Interviewer: The target is a bacterial group 1 truncated hemoglobin: MTSLYERIGGEAAVDKAVDIFYDKVIADERISAFFENIDMFALARKQKLFLTMVFGGPSDYSGDDMRTAHAGMGINDDQFNAVVENLAGTLSELGVSADDIGEVAKIADSVRDEVLNR

The starting minibinder is: QDYYSLFLSDKGGGLILSKEQLADQWLRYLAKLKKRKTEEAKERSAAALVNYFKVNRKKFSKKTIERLKREVEKLGPEFKKQKERILKAIN

The two are predicted to dock like this:
Amino acid sequence: MTSLYERIGGEAAVDKAVDIFYDKVIADERISAFFENIDMFALARKQKLFLTMVFGGPSDYSGDDMRTAHAGMGINDDQFNAVVENLAGTLSELGVSADDIGEVAKIADSVRDEVLNR
Amino acid sequence: QDYYSLFLSDKGGGLILSKEQLADQWLRYLAKLKKRKTEEAKERSAAALVNYFKVNRKKFSKKTIERLKREVEKLGPEFKKQKERILKAIN
């Protein structure tokens, strides 16, 4: 069984996904406050690491990384949901099947408590 | 160590951008818009530019805003819709 990472074209496909996802997230007024003073390009690099992991690509991910990265940000469930919606929209734009989008959403959701620091 | 992130400013690395760096970042993103080939991609990048400007508006001096406007006005006719949208947000 091949990973989504392999099926969509590996690193090049992740780069394309990050490019789309990043635009969507920055444009989303529900979460835009988190981008005040942000180095937009440094954030894109970190999002590439996350999307690579979620797609089943090569990854050194540990669960505590998300808790540490989001410590003190005060992210709530509605804001987390907005990010997952944008991720799903990104994958839909890239032609990813609904079943694969659902599996990606489950993986993204598995880090919810870490991101929310609860 | 590099942490994975959905939302993070680079707090693990500690970088907060100065007012001048924010303007430069915005202009680097404008350069990304200029490389877009489809109307869908152009609209996505324009929306991001507008929202990033709105979020950081109070950090831009009048001089900086005029600089951003001048660069947007240089956009070619293939970006007419995006130019109008961005200039409306800056004004």

Where do they meet?

Designer: The binder's opening loop reaches toward target His70, Phe80 and Val83. Its first helix lies against target Met40 and Phe41, and its second runs past target Asp23, Ile26 and Glu36. All structures and outcomes here are computed, not measured, so real binding may differ.

Interviewer: Binder Ser5 only grazes the target, while Asn51, in the second helix, hydrogen-bonds to the target's Ile26 backbone. Does changing Ser5 to His and Asn51 to Leu leave affinity intact?

Designer: No, predicted affinity drops sharply, and the mutant has no reliable placement. Leucine's side chain cannot make that hydrogen bond, which may matter, though either change could be responsible.

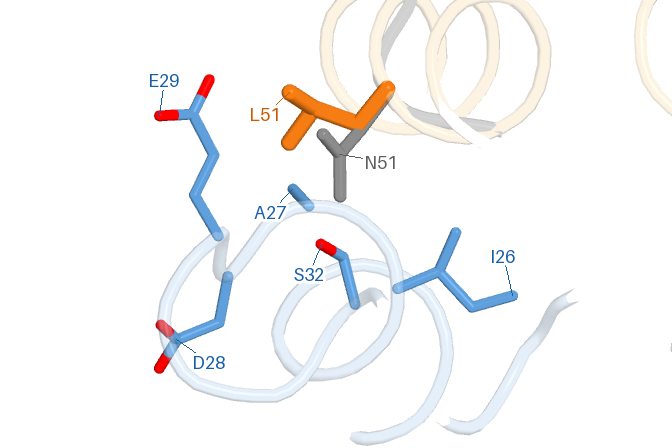
Binder Asn51 to Leu near target Ile26 and Ala27, with the old side chain gray, the new one orange and target residues blue. Dashes in these pictures mark polar contacts in a single prediction; some don't hold up in repeat predictions, and the text doesn't count them.

Interviewer: Binder Ser9, in the loop, touches target Ile38, and Asn56, in the second helix, hydrogen-bonds to the target's Asn37 backbone. Do Ser9 to Asn and Asn56 to His make a better or worse binder?

Designer: A better one, as predicted, and it becomes the incumbent. His56 keeps the bond and also rests against target Glu36, while Asn9 only brushes the target. The ring's added contact may help, but neither change is tested alone.

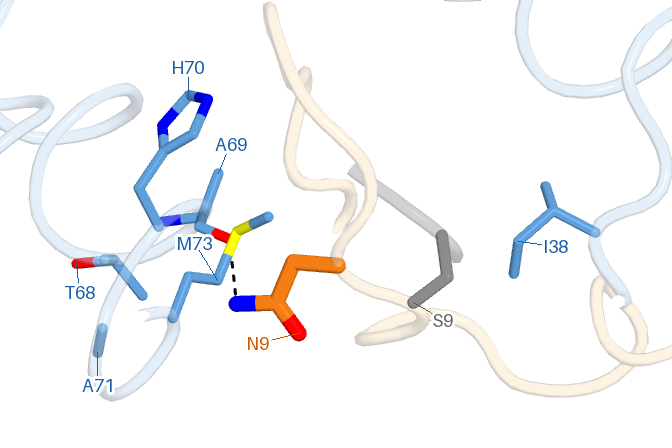
Binder Ser9 to Asn, with target Ile38, Ala69 and Met73.

Interviewer: Binder Leu6 nestles among target Phe50, Met66, Phe80 and Val83, and Arg28, in the first helix, meets target Phe41. How do Leu6 to Lys and Arg28 to Phe look for binding?

Designer: Poor; modelled binding deteriorates greatly, and the binder shifts. Phe28 still meets target Phe41, but Lys6 finds no lasting partner. A charged side chain probably suits that greasy pocket badly.

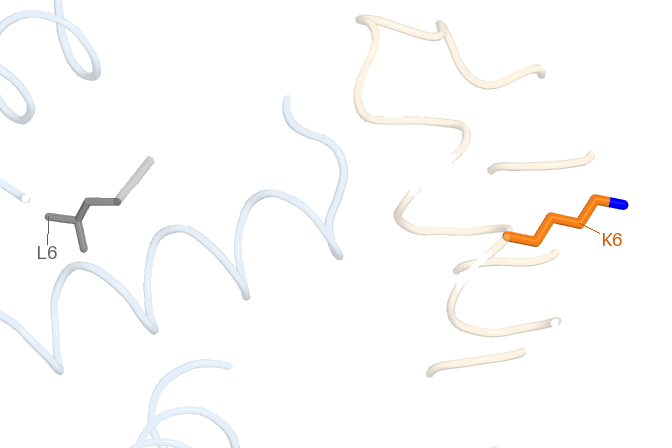
Binder Leu6 to Lys in close-up.

Interviewer: Binder Tyr4 lies against target Lys46, Leu49 and Tyr61, and Asn51 now also hydrogen-bonds to target Ser32. Tell me whether Tyr4 to Trp with Asn51 to Trp gains or loses affinity.

Designer: It loses much of its predicted affinity, and no dependable complex emerges. Two bulky rings may be hard to accommodate, and the asparagine's polar amide is gone.

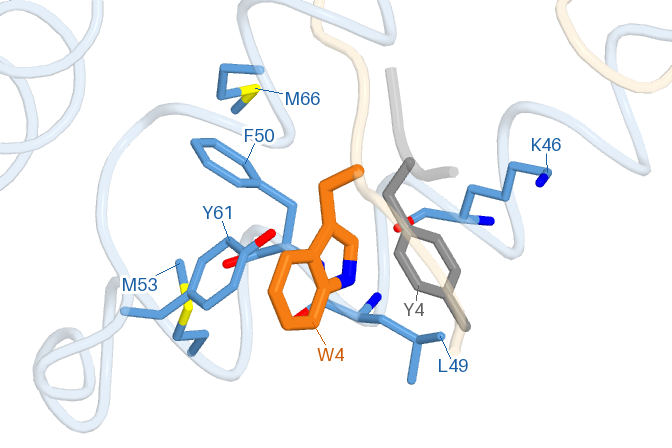
Binder Tyr4 to Trp, with target Lys46, Leu49 and Tyr61.

Interviewer: In the binder's second helix, Lys54 forms a salt bridge with target Glu29, and Val55 touches target Glu36. Does affinity survive Lys54 to Asn and Val55 to His?

Designer: No, expected affinity falls steeply, and the binder's position is uncertain. Neutral asparagine cannot preserve the salt bridge, a plausible cost, and histidine may fit less well than compact valine.

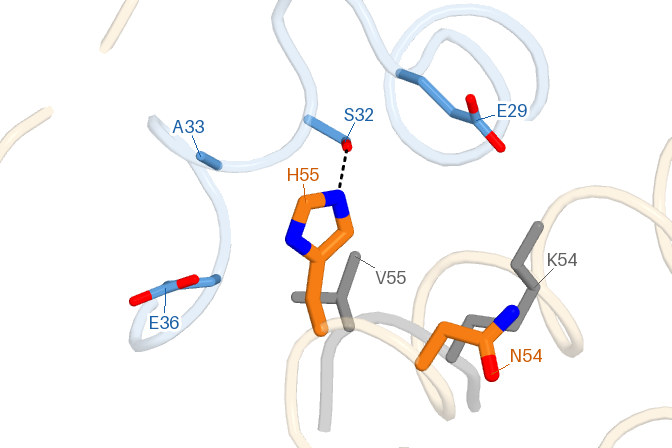
Binder Lys54 to Asn and Val55 to His, with target Glu29 and Glu36.

Interviewer: Binder Tyr52 leans on target Ile26, and His56 contacts target Glu36 and Asn37. Is the binder better or worse with Tyr52 to Arg and His56 to Trp?

Designer: Far worse, by prediction. Arg52 still reaches target Ile26, and Trp56 bonds to the target backbone at Glu36 instead of Asn37. Arginine may cover the hydrophobic isoleucine less well than a ring, but contacts also rearrange elsewhere, obscuring the cause.

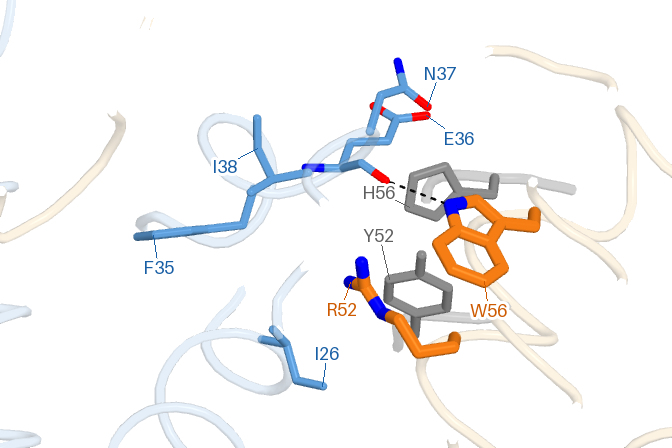
Binder Tyr52 to Arg and His56 to Trp, with target Ile26, Glu36 and Asn37.

Interviewer: Binder Lys32, in the first helix, pairs with target Asp19 and Asp23. Ala48, in the second, sits against target Asp23 and Ile26. How do Lys32 to Arg and Ala48 to His look?

Designer: Poor; computed binding is much weaker, with no trustworthy arrangement. Arginine retains the positive charge, so crowding where the small alanine sat seems the likelier explanation, though that is an inference.

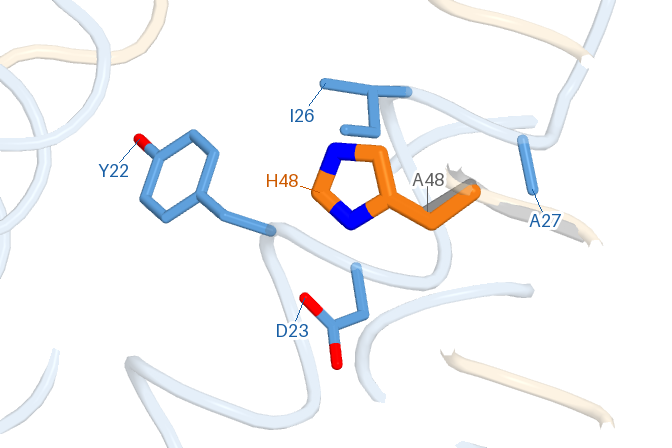
Binder Ala48 to His, with target Asp23 and Ile26.

Interviewer: In the binder's loop, Lys11 touches target Ala69, while His56 lies against target Glu36. Does the mutant with Lys11 to Trp and His56 to Asp gain or lose affinity?

Designer: It is predicted to lose heavily and cannot be placed with confidence. Aspartate may repel target Glu36, and both changes together make the binder more negative against an acidic surface.

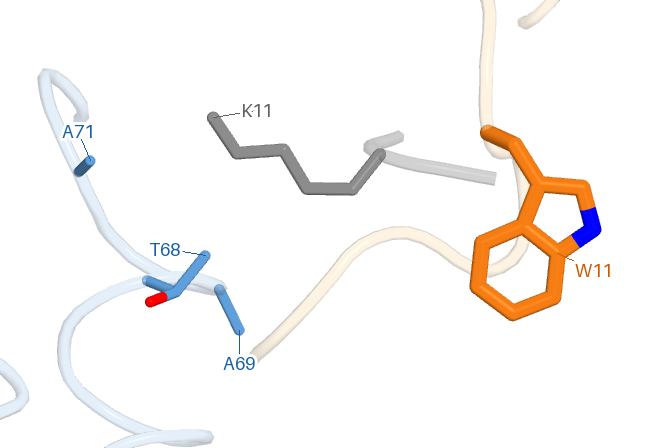
Binder Lys11 to Trp, with target Thr68, Ala69 and Ala71.

Interviewer: Binder Tyr4 contacts target Leu49 and Tyr61, and Val55 contacts target Glu36. Does Tyr4 to Trp with Val55 to Glu leave affinity intact?

Designer: No, modelled affinity plunges, and no convincing fit appears. Both mutants carrying Trp4 fare badly, which casts suspicion on it, but placing glutamate beside target Glu36 could also be costly.

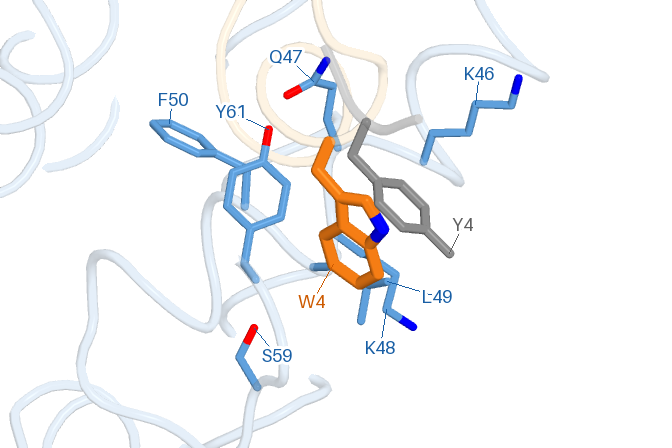
Binder Tyr4 to Trp, with target Lys46, Leu49, Phe50 and Tyr61.

Interviewer: Binder Tyr4 also makes a backbone hydrogen bond to target Tyr61, and Lys11 rests on target Ala69. Do Tyr4 to Phe and Lys11 to Gln give a better or worse binder?

Designer: A much worse one, in the prediction. Phe4 keeps the backbone bond but stops packing against target Tyr61, Gln11 has no stable contact, and binder Tyr3 leaves target Thr68. These small losses may together loosen the loop.

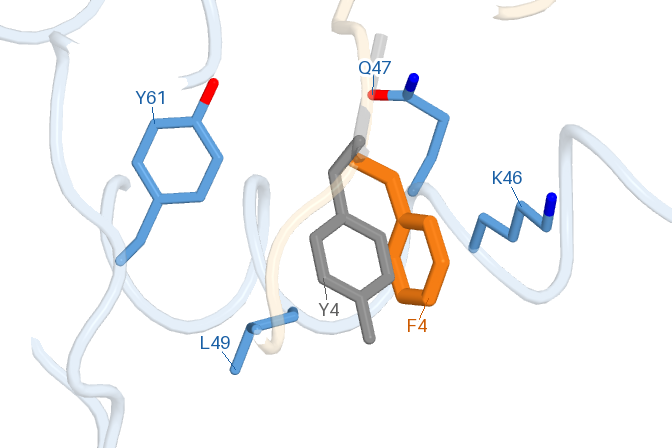
Binder Tyr4 to Phe, with target Lys46, Leu49 and Tyr61.

Interviewer: Binder Ile16, in the loop, skims target Asn37 and Ile38, and Lys54 pairs with target Glu29. How does binding look with Ile16 to Leu and Lys54 to Tyr?

Designer: Poor; expected binding deteriorates severely, leaving the docking unresolved. Both mutants that remove Lys54 suffer, consistent with a useful salt bridge, although each carries another change.

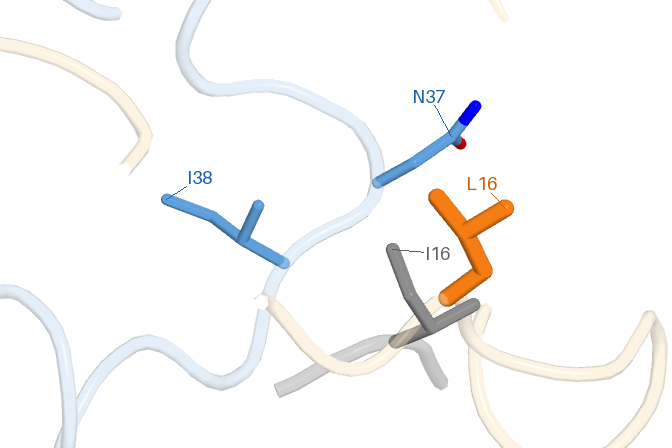
Binder Ile16 to Leu, with target Asn37 and Ile38.

Interviewer: Binder Gln1 has no regular partner, and His56 touches target Glu36 and bonds to the target's Asn37 backbone. Tell me whether Gln1 to Ser with His56 to Arg gains or loses affinity.

Designer: It gains predicted affinity and becomes the incumbent. Ser1 remains free, while Arg56 lies against target Glu36 and hydrogen-bonds to the target backbone at Phe35 and Glu36. A long, positive hydrogen-bond donor plausibly suits this acidic edge, though a contribution from Ser1 cannot be excluded.

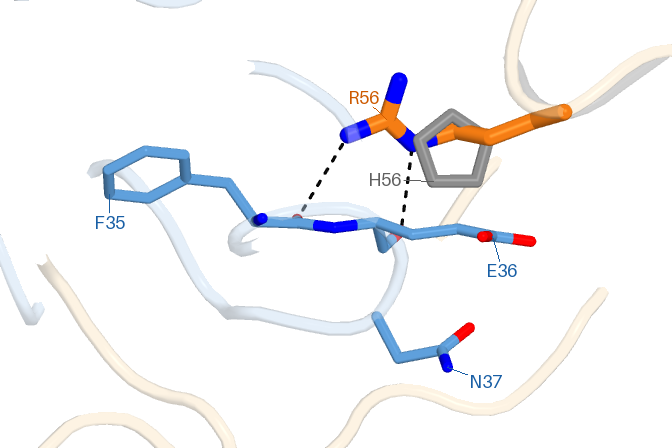
Binder His56 to Arg, with target Phe35, Glu36 and Asn37.

Interviewer: In this incumbent, Tyr4 has no persistent contact, and Leu6 touches target Val83. Is affinity intact after Tyr4 to Lys and Leu6 to His?

Designer: No, computed affinity drops. Lys4 forms a salt bridge with target Asp65, and His6 contacts target Gln47, Asp65 and Ala69. These largely polar interactions may not repay the loss of leucine from the hydrophobic pocket.

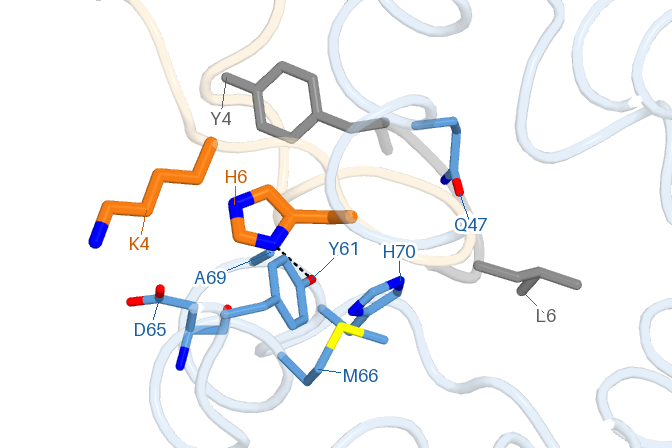
Binder Tyr4 to Lys and Leu6 to His, with target Gln47, Asp65 and Ala69.

Interviewer: Binder Leu8 touches target Ala69, and Glu40, in the second helix, sits against the similarly charged target Glu93. Do Leu8 to Ala and Glu40 to Phe make it better or worse?

Designer: Neither; predicted binding stays comparable, so the incumbent stands. Ala8 meets target Ile38 and Leu43, and Phe40 rests on target Glu93. Relief of repulsion might offset the smaller loop side chain, or both changes may matter little.

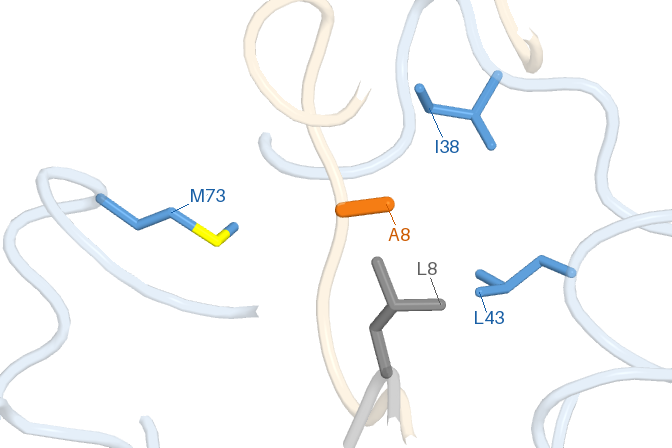
Binder Leu8 to Ala, with target Ile38, Leu43 and Met73.

Interviewer: Binder Leu8 rests on target Ala69, which Asn9 only grazes. How do Leu8 to Gly and Asn9 to Asp look?

Designer: Poor; modelled binding weakens greatly. Both new residues make only glancing contact, and binder Tyr29 loses its hold on target Met40 and Phe41. Glycine may leave the loop too flexible, though the added charge could also contribute.

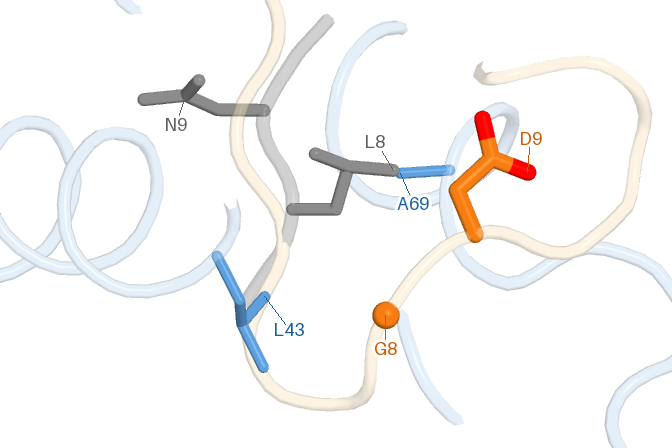
Binder Leu8 to Gly and Asn9 to Asp, with target Leu43 and Ala69.

Interviewer: Binder Asp2 lacks a consistent partner, while Asp10 forms a salt bridge with target Lys46. Does Asp2 to Glu with Asp10 to Tyr gain or lose affinity?

Designer: It loses affinity in the prediction. Glu2 hardly reaches target Lys46, and Tyr10 settles against target Met73. That new packing probably fails to replace the charge pair.

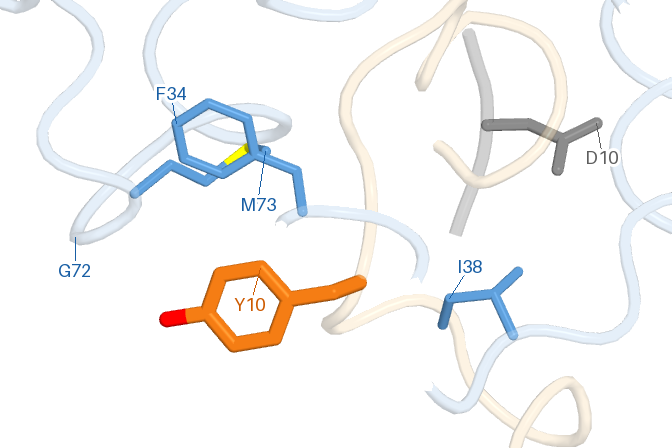
Binder Asp10 to Tyr, with target Phe34, Ile38 and Met73.

Interviewer: Binder Phe7 fits against target Phe80 and Val83, and Asn51 hydrogen-bonds to target Ile26 and Ser32. Do Phe7 to Val and Asn51 to Val leave affinity intact?

Designer: No, expected affinity drops a long way. Val7 retains only target Val83, while Val51 touches target Ile26, Ala27 and Glu29 without the hydrogen bonds. An underfilled pocket and lost polar anchoring are both plausible causes.

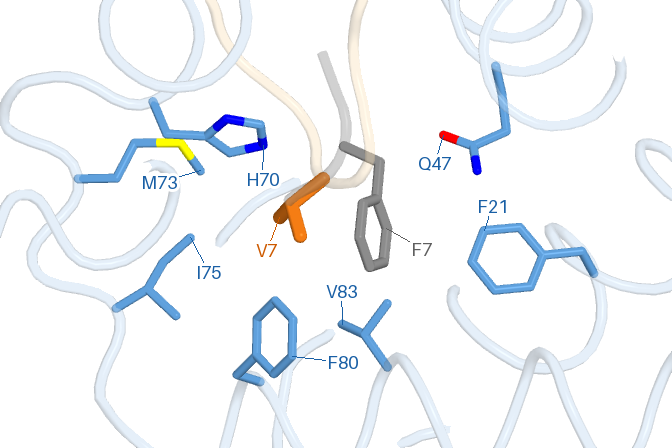
Binder Phe7 to Val, with target His70, Phe80 and Val83.

Interviewer: Which design is best overall?

Designer: The incumbent carrying Gln1 to Ser, Ser9 to Asn and Asn56 to Arg, reached by way of histidine. It is predicted to be far better than the start, with a confidently modelled interface. Its sequence is: SDYYSLFLNDKGGGLILSKEQLADQWLRYLAKLKKRKTEEAKERSAAALVNYFKVRRKKFSKKTIERLKREVEKLGPEFKKQKERILKAIN

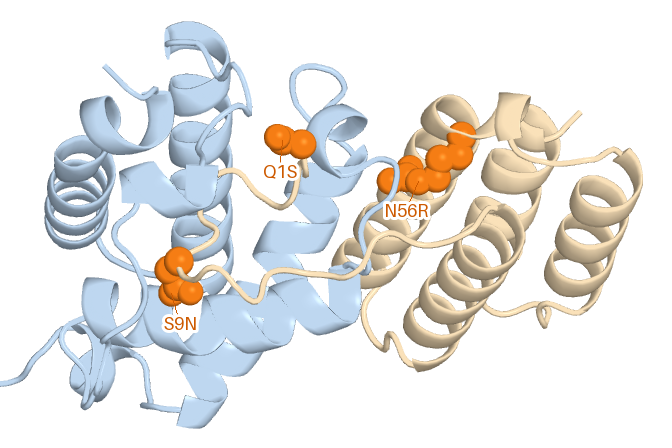
The whole final complex, with the target pale blue, the binder pale orange and side chains that differ from the start as orange spheres.

Interviewer: What does this target want from a binder?

Designer: In the loop, the predictions favor hydrophobic Leu6 and aromatic Phe7 at the pocket around target Phe80 and Val83, with acidic Asp10 facing target Lys46. In the helices, binder Gln25, Arg28 and Tyr29 cover target Phe41, while small Ala48 and aromatic Tyr52 meet target Ile26, beside the hydrogen bonds of Asn51.

They also favor positive side chains along the target's acidic face: binder Lys32, Arg36 and Arg44 around target Asp19, Asp23 and Glu93, binder Lys54 at target Glu29, and binder Arg56 and Lys59 at target Glu36.

They disfavor mutants with a polar residue at binder position 6, a small one at 7, glycine at 8, bulk at 48, a hydrophobic residue at 51, or acids at 55 and 56. Those replacing Tyr4 or removing the salt bridges at 10 and 54 also fare badly. Because every mutant carries paired changes, each single-position preference remains an inference.